# Mutating an antibody Fv against a heavy-metal-associated domain

The target is a heavy-metal-associated domain-containing protein from Chryseosolibacter, and the sequence may represent just one domain of it.

Target sequence: MQTLKQTYLVEGMTCAGCERTVQKVIANIEGVASSRVDLASATVFVEYDPSKVNIENIRAAVNKVGYKFVGERPSGGQREGSDEAV

Starting Fv: VH: QVKLVQSGAEVKKPGASVKVSCKASGYTFTSYINAWVRQAPGQGLEWIGEILLIAGIKNYAQKFQGRATMTADTSTSTVYMELSSLRSEDTAVYYCARADPHDHILDVWGQGTTVTVSS VL: DIQMTQSPSSLSASVGDRVTITCQASQDSKNWFNWYQQKPGKAPKLLIYYASSLQSGVPSRFSGSGSGTDYTFTISSLQPEDIATYYCQQPSIKSMTFGGGTKVEIK

Predicted structure:
């Protein structure tokens, strides 16, 4: 089964407990293989089966527990393995 | 007053099912984890599973997958745990407890329900 | 799956003694680590959460410490009412793991 790996921006995660809540609700979506929050970048990495899960499923899960799901992180603003300067 | 009140003791034969209830009061029931933990005589605490209604979550320990079923009635703020295909080793006290999904601290516990499985 | 080793499985001490119980987890819990007291015939009761935070209404003789995979629970001066079994607990995203318990008795 093919999975997609995506990183999404989630606002409102101000503490380690917030990380656990967001990881929990995403990990429990049928078709999600894994999730991992990075508080420093305000992102969540999600690996999922696109035939079972879409972005709106993930958004709904995050929003239900009080955090703002923004969407895919803009590629021009990424810090992942990049040394891009101002 | 935050409180969890469980149903009374049960005596069952091997192969039967048991359904234990846990009524919550004094808090927003759907926003907290309801966890189930059992304790066999003279043994330690064993996590069975959890339900978190606002997120639509149910998780079961692998040992209980396929035998344990958790349901809820939001109109009565009651969670149920049903364990099927009972065996003598399922003899235990069954506890419900609540946790905040932010920390998973089991801060309020029910009084326990004794389930005895004997021929 | 997280493995948890709680030591000792039992101990006997005198009133006023310092009692120490340890738990070692197979994975770093990042201080998500709790301690419970269970008296005979009663449900467990939370004492310590987030490794070292004392639950409201719990006497100050109880404390917790540790980080990473190694956590310690201490009773600074054992009292007769502290006869109980003590459990550590490490929650994860989709499960919870309890230590095997430590039965504390007064000699």
């Amino acid at each position: 089964m093919q999975t997609l790996k995506q990183t999404y921006l989630v606002e409102g995660m101000t503490c380690a407990g917030c990380e656990r809540t967001v990881q929990k609700v995403i990990a429990n979506i049928e078709g999600v293989a894994s999730s991992r929050v990075d508080l420093a970048s305000a992102t969540v990495f999600v690996e999922y089966d696109p035939s079972k899960v879409n972005i709106e499923n993930i958004r709904a899960a995050v929003n239900k527990v009080g955090y703002k799901f923004v969407g895919e992180r803009p590629s021009g603003g990424q810090r992942e393995g990049s040394d891009e300067a101002v | 007053q935050v409180k969890l009140v469980q149903s009374g003791a049960e005596v069952k034969k091997p192969g039967a099912s048991v359904k234990v209830s846990c009524k919550a009061s004094g808090y927003t029931f759907t926003s907290y984890i309801n966890a189930w933990v059992r304790q066999a005589p003279g043994q330690g605490l064993e996590w069975i599973g959890e339900i978190l209604l606002i997120a639509g979550i149910k998780n079961y320990a692998q040992k209980f997958q396929g035998r344990a079923t958790m349901t809820a009635d939001t109109s009565t703020s009651t969670v149920y745990m049903e364990l099927s295909s009972l065996r003598s080793e399922d003899t235990a006290v069954y506890y419900c407890a609540r946790a905040d999904p932010h920390d998973h601290i089991l801060d309020v516990w029910g009084q326990g329900t004794t389930v005895t499985v004997s021929s | 799956d997280i493995q948890m080793t709680q030591s000792p499985s039992s101990l006997s001490a005198s009133v006023g003694d310092r009692v120490t119980i340890t738990c070692q987890a197979s994975q770093d819990s990042k201080n998500w680590f709790n301690w419970y007291q269970q008296k005979p015939g009663k449900a467990p009761k939370l004492l310590i959460y987030y490794a070292s935070s004392l639950q409201s209404g719990v006497p100050s003789r109880f404390s917790g410490s540790g980080s990473g995979t190694d956590y310690t629970f201490t009773i600074s001066s054992l009292q007769p009412e502290d006869i109980a079994t003590y459990y550590c607990q490490q929650p994860s995203i989709k499960s919870m793991t309890f230590g095997g318990g430590t039965k504390v008795e007064i000699k």

The site is mostly helical, taking in target A16, G17, C18, R20, T21, Q23, K24, V25, A27, N28, K64 and V65, along with strand residue S35 and loop residues C15 and Y67. All structures and binding outcomes here are predicted, and none is measured.

Binder residues are marked VH or VL and numbered sequentially along each chain; unmarked residues belong to the target. Each trial is compared with the parent, the best design so far. The starting Fv has no reliably predicted binding position.

## Trial 1: VH I57M

Q: What does VH I57M do in CDR-H2?

A: It scores below the parent and is dropped. Methionine replaces a branched hydrophobic side chain with a flexible one, but neither design settles on the target, so contacts cannot explain the difference.

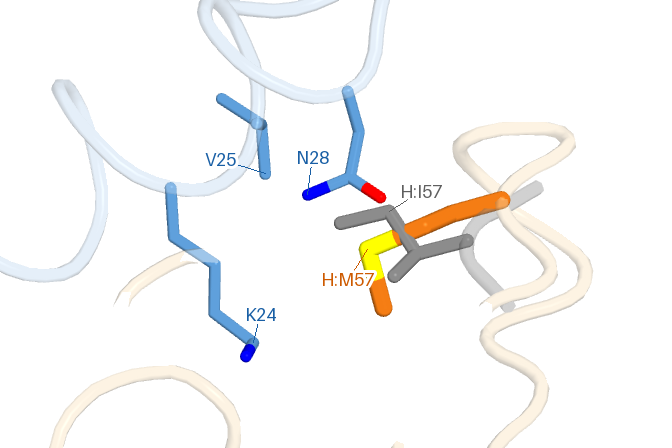
VH I57M near target K24, V25 and N28, with the old side chain gray, the new one orange and target residues blue. The close-ups each come from a single predicted structure, whose polar contacts are dashed; some don't hold up in repeat predictions, and the text doesn't count them.

## Trial 2: VL P91E

Q: How does VL P91E fare in CDR-L3?

A: The calculation strongly favors it, and it becomes the parent. The Fv now adopts a defined pose, with VL E91 forming salt bridges to R20 and K24 and a backbone hydrogen bond to R20. A negative charge, which proline lacks, probably anchors the loop on this positive patch of helix.

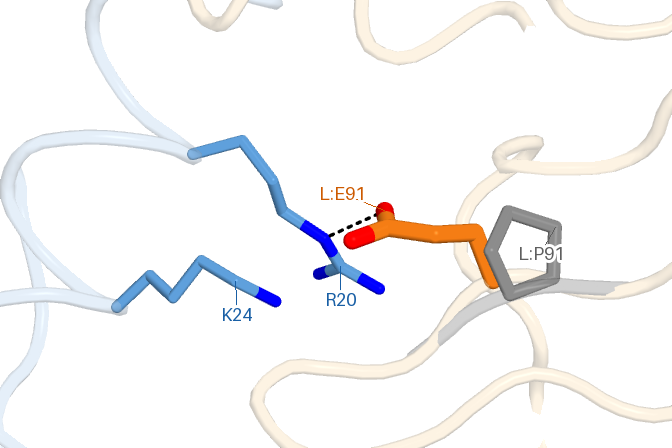
VL P91E with target R20 and K24.

## Trial 3: VH H102F

Q: What follows from VH H102F in CDR-H3?

A: The mutant scores below the parent. Histidine rests against Y67 and hydrogen-bonds to it, whereas phenylalanine lies against C18, and VL Y50 loses its packing on A16. A ring without polar atoms may seat this edge of the interface less well.

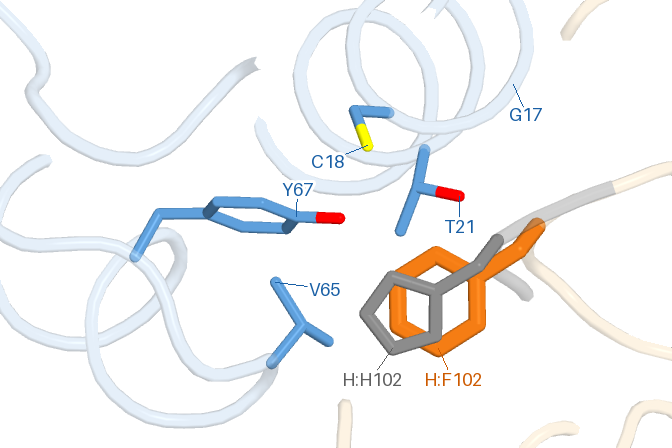
VH H102F with target G17, C18, T21, V65 and Y67.

## Trial 4: VH N59T and VH H102F

Q: What if VH N59T, in CDR-H2, accompanies VH H102F?

A: The pair is strongly disfavored, and no dependable pose remains. In the parent, VH N59 hydrogen-bonds to N28 and VH H102 to Y67. Since VH H102F alone costs less, threonine seems to add harm here, perhaps because it is too short to reach N28.

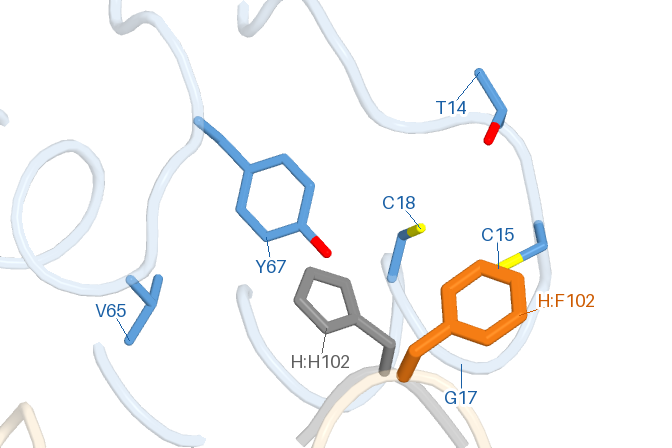
VH H102F with target C15, G17, C18, V65 and Y67.

## Trial 5: VL K94R

Q: Does VL K94R change the standing of CDR-L3?

A: Yes, it scores below the parent. Arginine keeps lysine's hydrogen bond to the A27 backbone but gives up its packing against A27 and N28, while VH A55 gains contact with V25. The charge is unchanged, so the broader tip may fit less snugly.

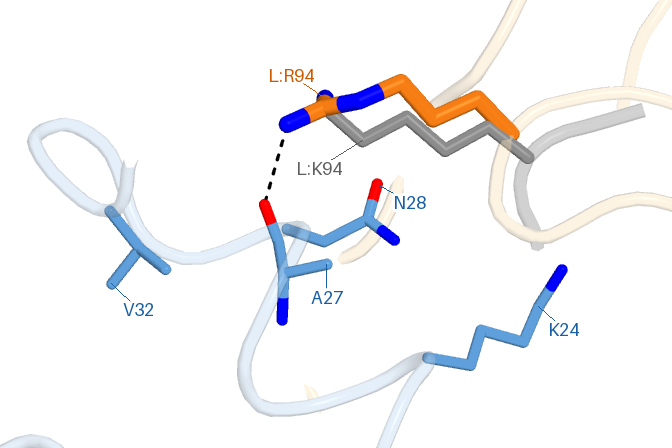
VL K94R with target K24, A27 and N28.

## Trial 6: VH A55L and VL I93L

Q: How do VH A55L in CDR-H2 and VL I93L in CDR-L3 do together?

A: The calculation disfavors them. VH A55 only grazes V25 and V65, while leucine packs against V25 and A61. VL L93 keeps isoleucine's contacts with R20, Q23 and K24, adding packing on A27 and a backbone hydrogen bond to N28.

Elsewhere, VH L52 and VH H104 gain packing on K24, but VH I57 leaves V25, VL K94 stops packing on A27, and VH H104 loses a hydrogen bond to T21. These losses may outweigh the gains, though neither mutation can be blamed individually.

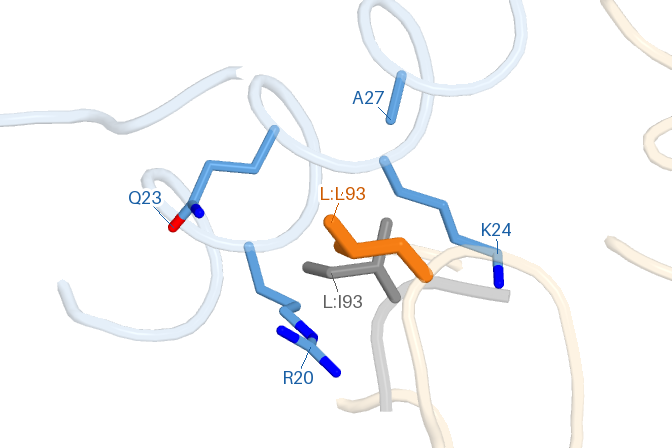
VL I93L with target R20, Q23, K24 and A27.

## Trial 7: VL E91D and VL I93G

Q: What comes of VL E91D with VL I93G, both in CDR-L3?

A: The design scores far below the parent and has no settled pose. Aspartate keeps the charge but has less reach toward R20 and K24. Glycine removes the side chain lying across R20, Q23 and K24. Either could be responsible.

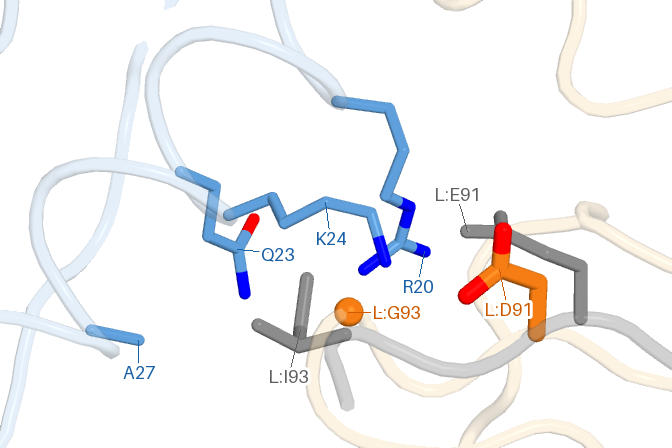
VL E91D and VL I93G with target R20, Q23, K24 and A27.

## Trial 8: VH A55D and VH P101V

Q: What about VH A55D in CDR-H2 with VH P101V in CDR-H3?

A: This pair is disfavored. Aspartate packs against K64, where alanine only brushes V25 and V65. Valine retains proline's backbone hydrogen bond to T21 but loses its packing there. VH H104 gains contact with K24, and VL Y50 leaves A16. Losing proline's rigid fit may matter, but the two effects are not separated.

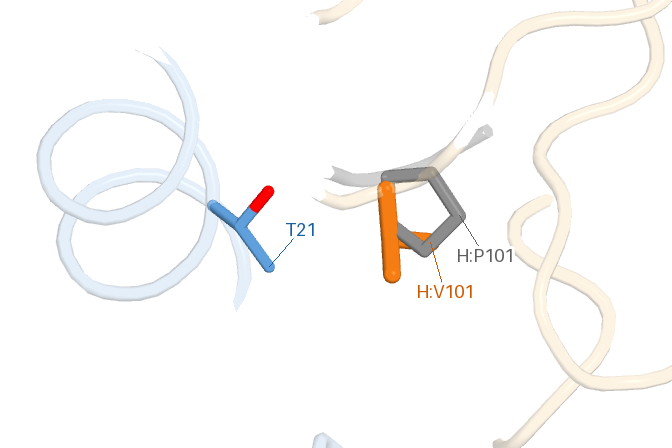
VH P101V with target T21.

## Trial 9: VH H102F and VH H104Q

Q: How does CDR-H3 respond to VH H102F plus VH H104Q?

A: The result falls far below the parent, with no trustworthy pose. Besides the histidine at Y67, this replaces VH H104, which packs against R20 and T21 and hydrogen-bonds to the side chain and backbone of T21. The drop exceeds that for VH H102F alone, suggesting that glutamine, though polar, cannot stand in for the ring here.

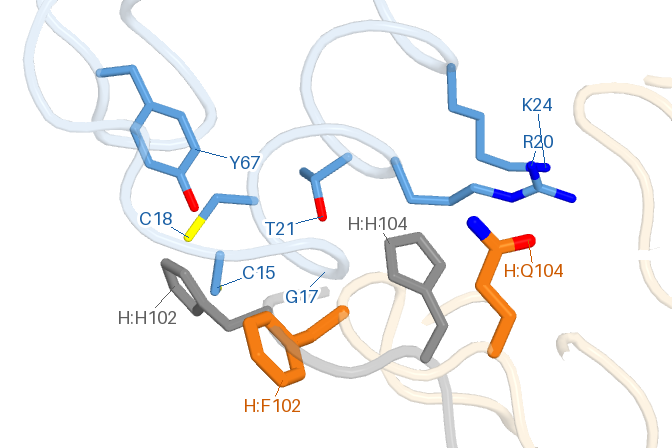
VH H102F and VH H104Q with target C18, R20, T21 and Y67.

## Trial 10: VH L52R

Q: What is the effect of VH L52R in CDR-H2?

A: It is heavily disfavored by the calculation, and the pose becomes uncertain. Leucine makes only glancing contact with V65, so little direct packing is at stake. More likely, a long, positive side chain is hard to accommodate near K24 and the target's valines.

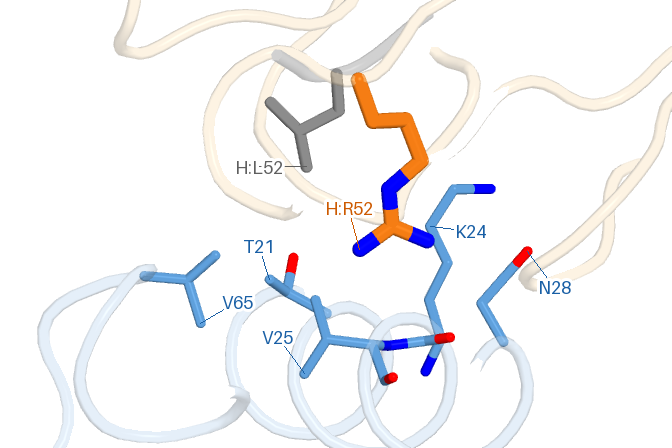
VH L52R laid onto the parent's pose, with target T21, K24, V25, N28 and V65.

## Trial 11: VH G56N and VL W32A

Q: Where do VH G56N in CDR-H2 and VL W32A in CDR-L1 leave the design?

A: They leave it scoring far below the parent. Neither residue at VH 56 touches the target consistently. VL W32 covers A16, G17 and R20, whereas alanine hardly reaches R20. VH H104 also loses a hydrogen bond to T21, and VL Y50 its packing on A16. The missing ring is the likelier cause, though replacing glycine could also strain CDR-H2.

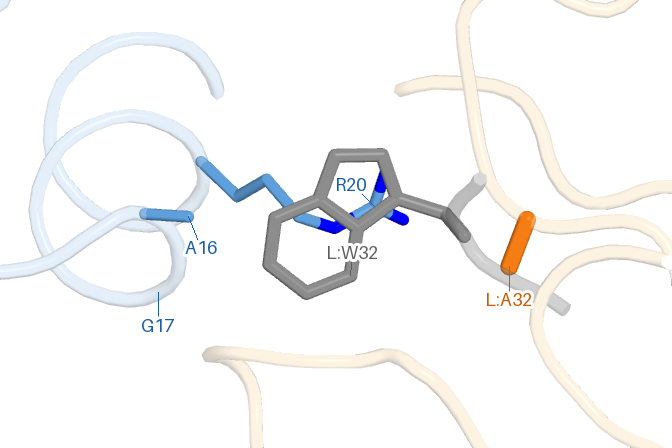
VL W32A with target A16, G17 and R20.

## Trial 12: VH I54L

Q: What happens with VH I54L in CDR-H2?

A: It scores about level with the parent, which is kept. Isoleucine packs against K64, while leucine merely skims K64 and V65. Close packing at this spot appears to contribute little.

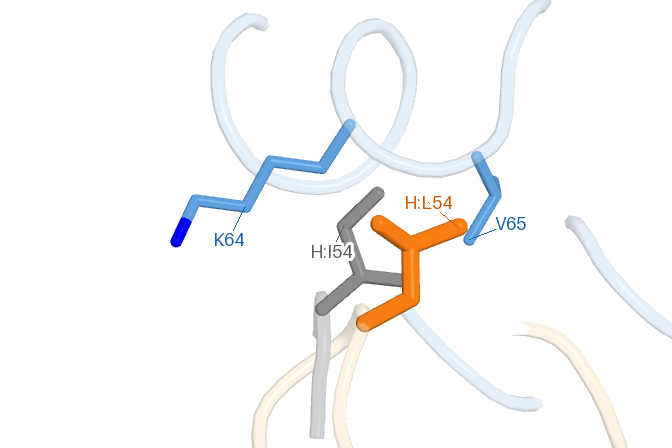
VH I54L with target K64 and V65.

## Trial 13: VL W32F

Q: How does VL W32F compare in CDR-L1?

A: The calculation has no clear preference, so tryptophan stays. Phenylalanine covers the same A16, G17 and R20, while VL S29 gains a backbone hydrogen bond to R20 and VL E91 gains packing on it. Small residues such as A16 and G17 leave a flat helix surface, which either aromatic ring seems to suit.

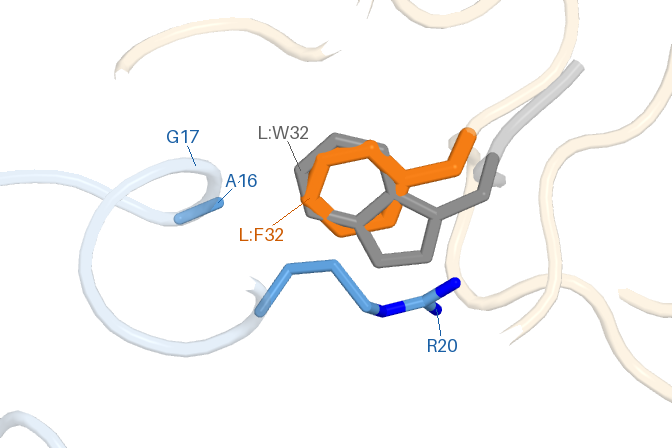
VL W32F with target A16, G17 and R20.

## Trial 14: VH H104I and VL K94S

Q: What results from VH H104I in CDR-H3 with VL K94S in CDR-L3?

A: The combination is strongly disfavored. Isoleucine still packs against R20 but loses histidine's packing and hydrogen bonds at T21. Serine loses lysine's hold on A27 and N28 and only just meets K24. Both sides of the interface lose contacts, so the cost cannot be assigned to one.

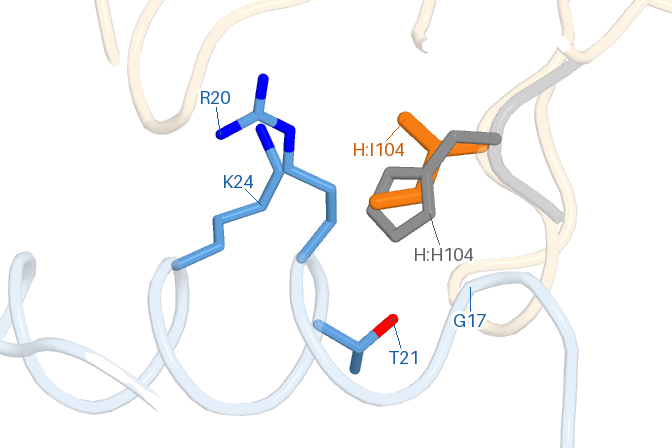
VH H104I with target G17, R20, T21 and K24.

## Trial 15: VL S92G and VL I93L

Q: How do the CDR-L3 neighbors VL S92G and VL I93L fare?

A: They score above the parent, and both are carried forward. Glycine, like serine, scarcely contacts R20 and K24. Leucine again extends isoleucine's contacts to A27 and, through a backbone hydrogen bond, to N28. VL K94 stops packing on A27, and VH H102 loses its hydrogen bond to Y67, which therefore looks dispensable.

Glycine may let the loop settle around the leucine. However, VL I93L is also in the disfavored pair of trial 6, and neither mutation is tested alone, so the credit goes to the combination.

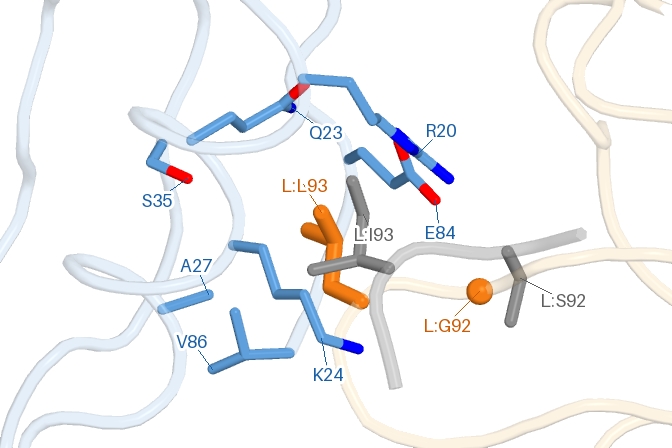
VL S92G and VL I93L with target R20, Q23, K24 and A27.

## Trial 16: VL G92Q

Q: What does VL G92Q do in CDR-L3?

A: It scores far below its parent. Glutamine touches R20 and K24 as lightly as glycine does, but other contacts shift. VH I33 leaves K24, VH P101 stops packing on T21, and VH H104 loses its hydrogen bond to the G17 backbone. VH A55 gains packing on V25, and VH H102 regains its hydrogen bond to Y67. A side chain larger than serine may nudge the whole Fv out of position.

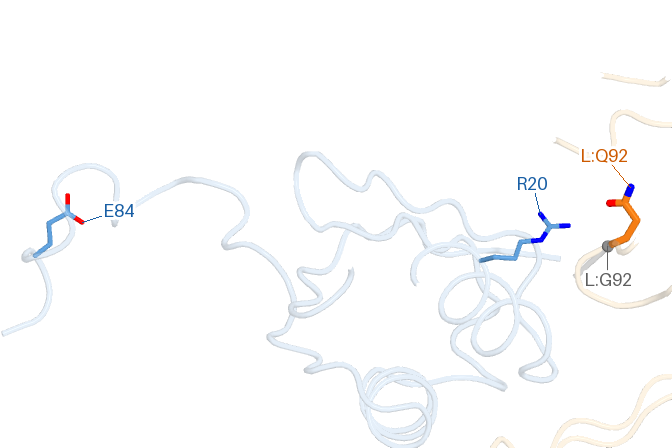
VL G92Q with target R20 and E84.

## Trial 17: VH A55M and VH N59S

Q: How does CDR-H2 respond to VH A55M with VH N59S?

A: The calculation sharply disfavors the pair and finds no convincing pose. Methionine adds bulk where alanine brushes V25 and V65, and serine shortens the side chain that hydrogen-bonds to N28. Both changes echo earlier disfavored pairs, but neither is isolated.

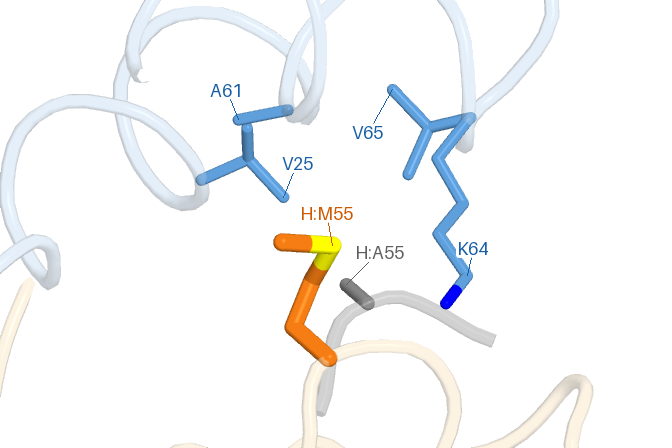
VH A55M with target V25, A61, K64 and V65.

## The resulting design

The best design is that of trial 15, carrying VL P91E, VL S92G and VL I93L. It scores far above the starting Fv, and its interface is predicted with moderate confidence.

Final Fv: VH: QVKLVQSGAEVKKPGASVKVSCKASGYTFTSYINAWVRQAPGQGLEWIGEILLIAGIKNYAQKFQGRATMTADTSTSTVYMELSSLRSEDTAVYYCARADPHDHILDVWGQGTTVTVSS VL: DIQMTQSPSSLSASVGDRVTITCQASQDSKNWFNWYQQKPGKAPKLLIYYASSLQSGVPSRFSGSGSGTDYTFTISSLQPEDIATYYCQQEGLKSMTFGGGTKVEIK

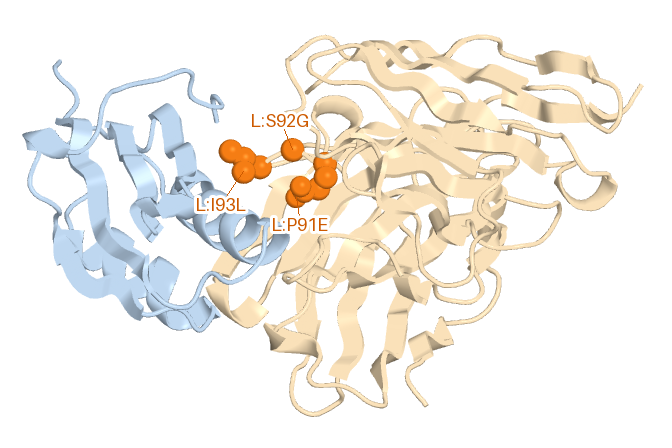
The final complex, with the target pale blue, the binder pale orange and side chains that differ from the start as orange spheres.

## What this target wants from a binder

Above all, the predictions favor negative charge facing R20 and K24. VL E91 pairs with both, and VH E50 also pairs with K24.

Around these charges, they favor close packing along the helix: an aromatic ring at VL 32 over A16, G17 and R20, leucine at VL 93 beside a glycine at VL 92, VH I33 against K24, and VH I57 against V25 and N28. At T21, the preferred design uses VH P101 and VH H104 to combine packing with hydrogen bonds. N28 is met by the amide of VH N59 and the long chain of VL K94. Near K64, VH 54 accepts isoleucine or leucine.

The predictions disfavor arginine at VH 52 or VL 94, phenylalanine at VH 102 and glutamine at VL 92. Enlarging VH A55, shortening VH N59, replacing VH H104 and trimming VL 32, 91 or 93 also appear in disfavored designs, though only alongside other mutations, so those cautions are less certain.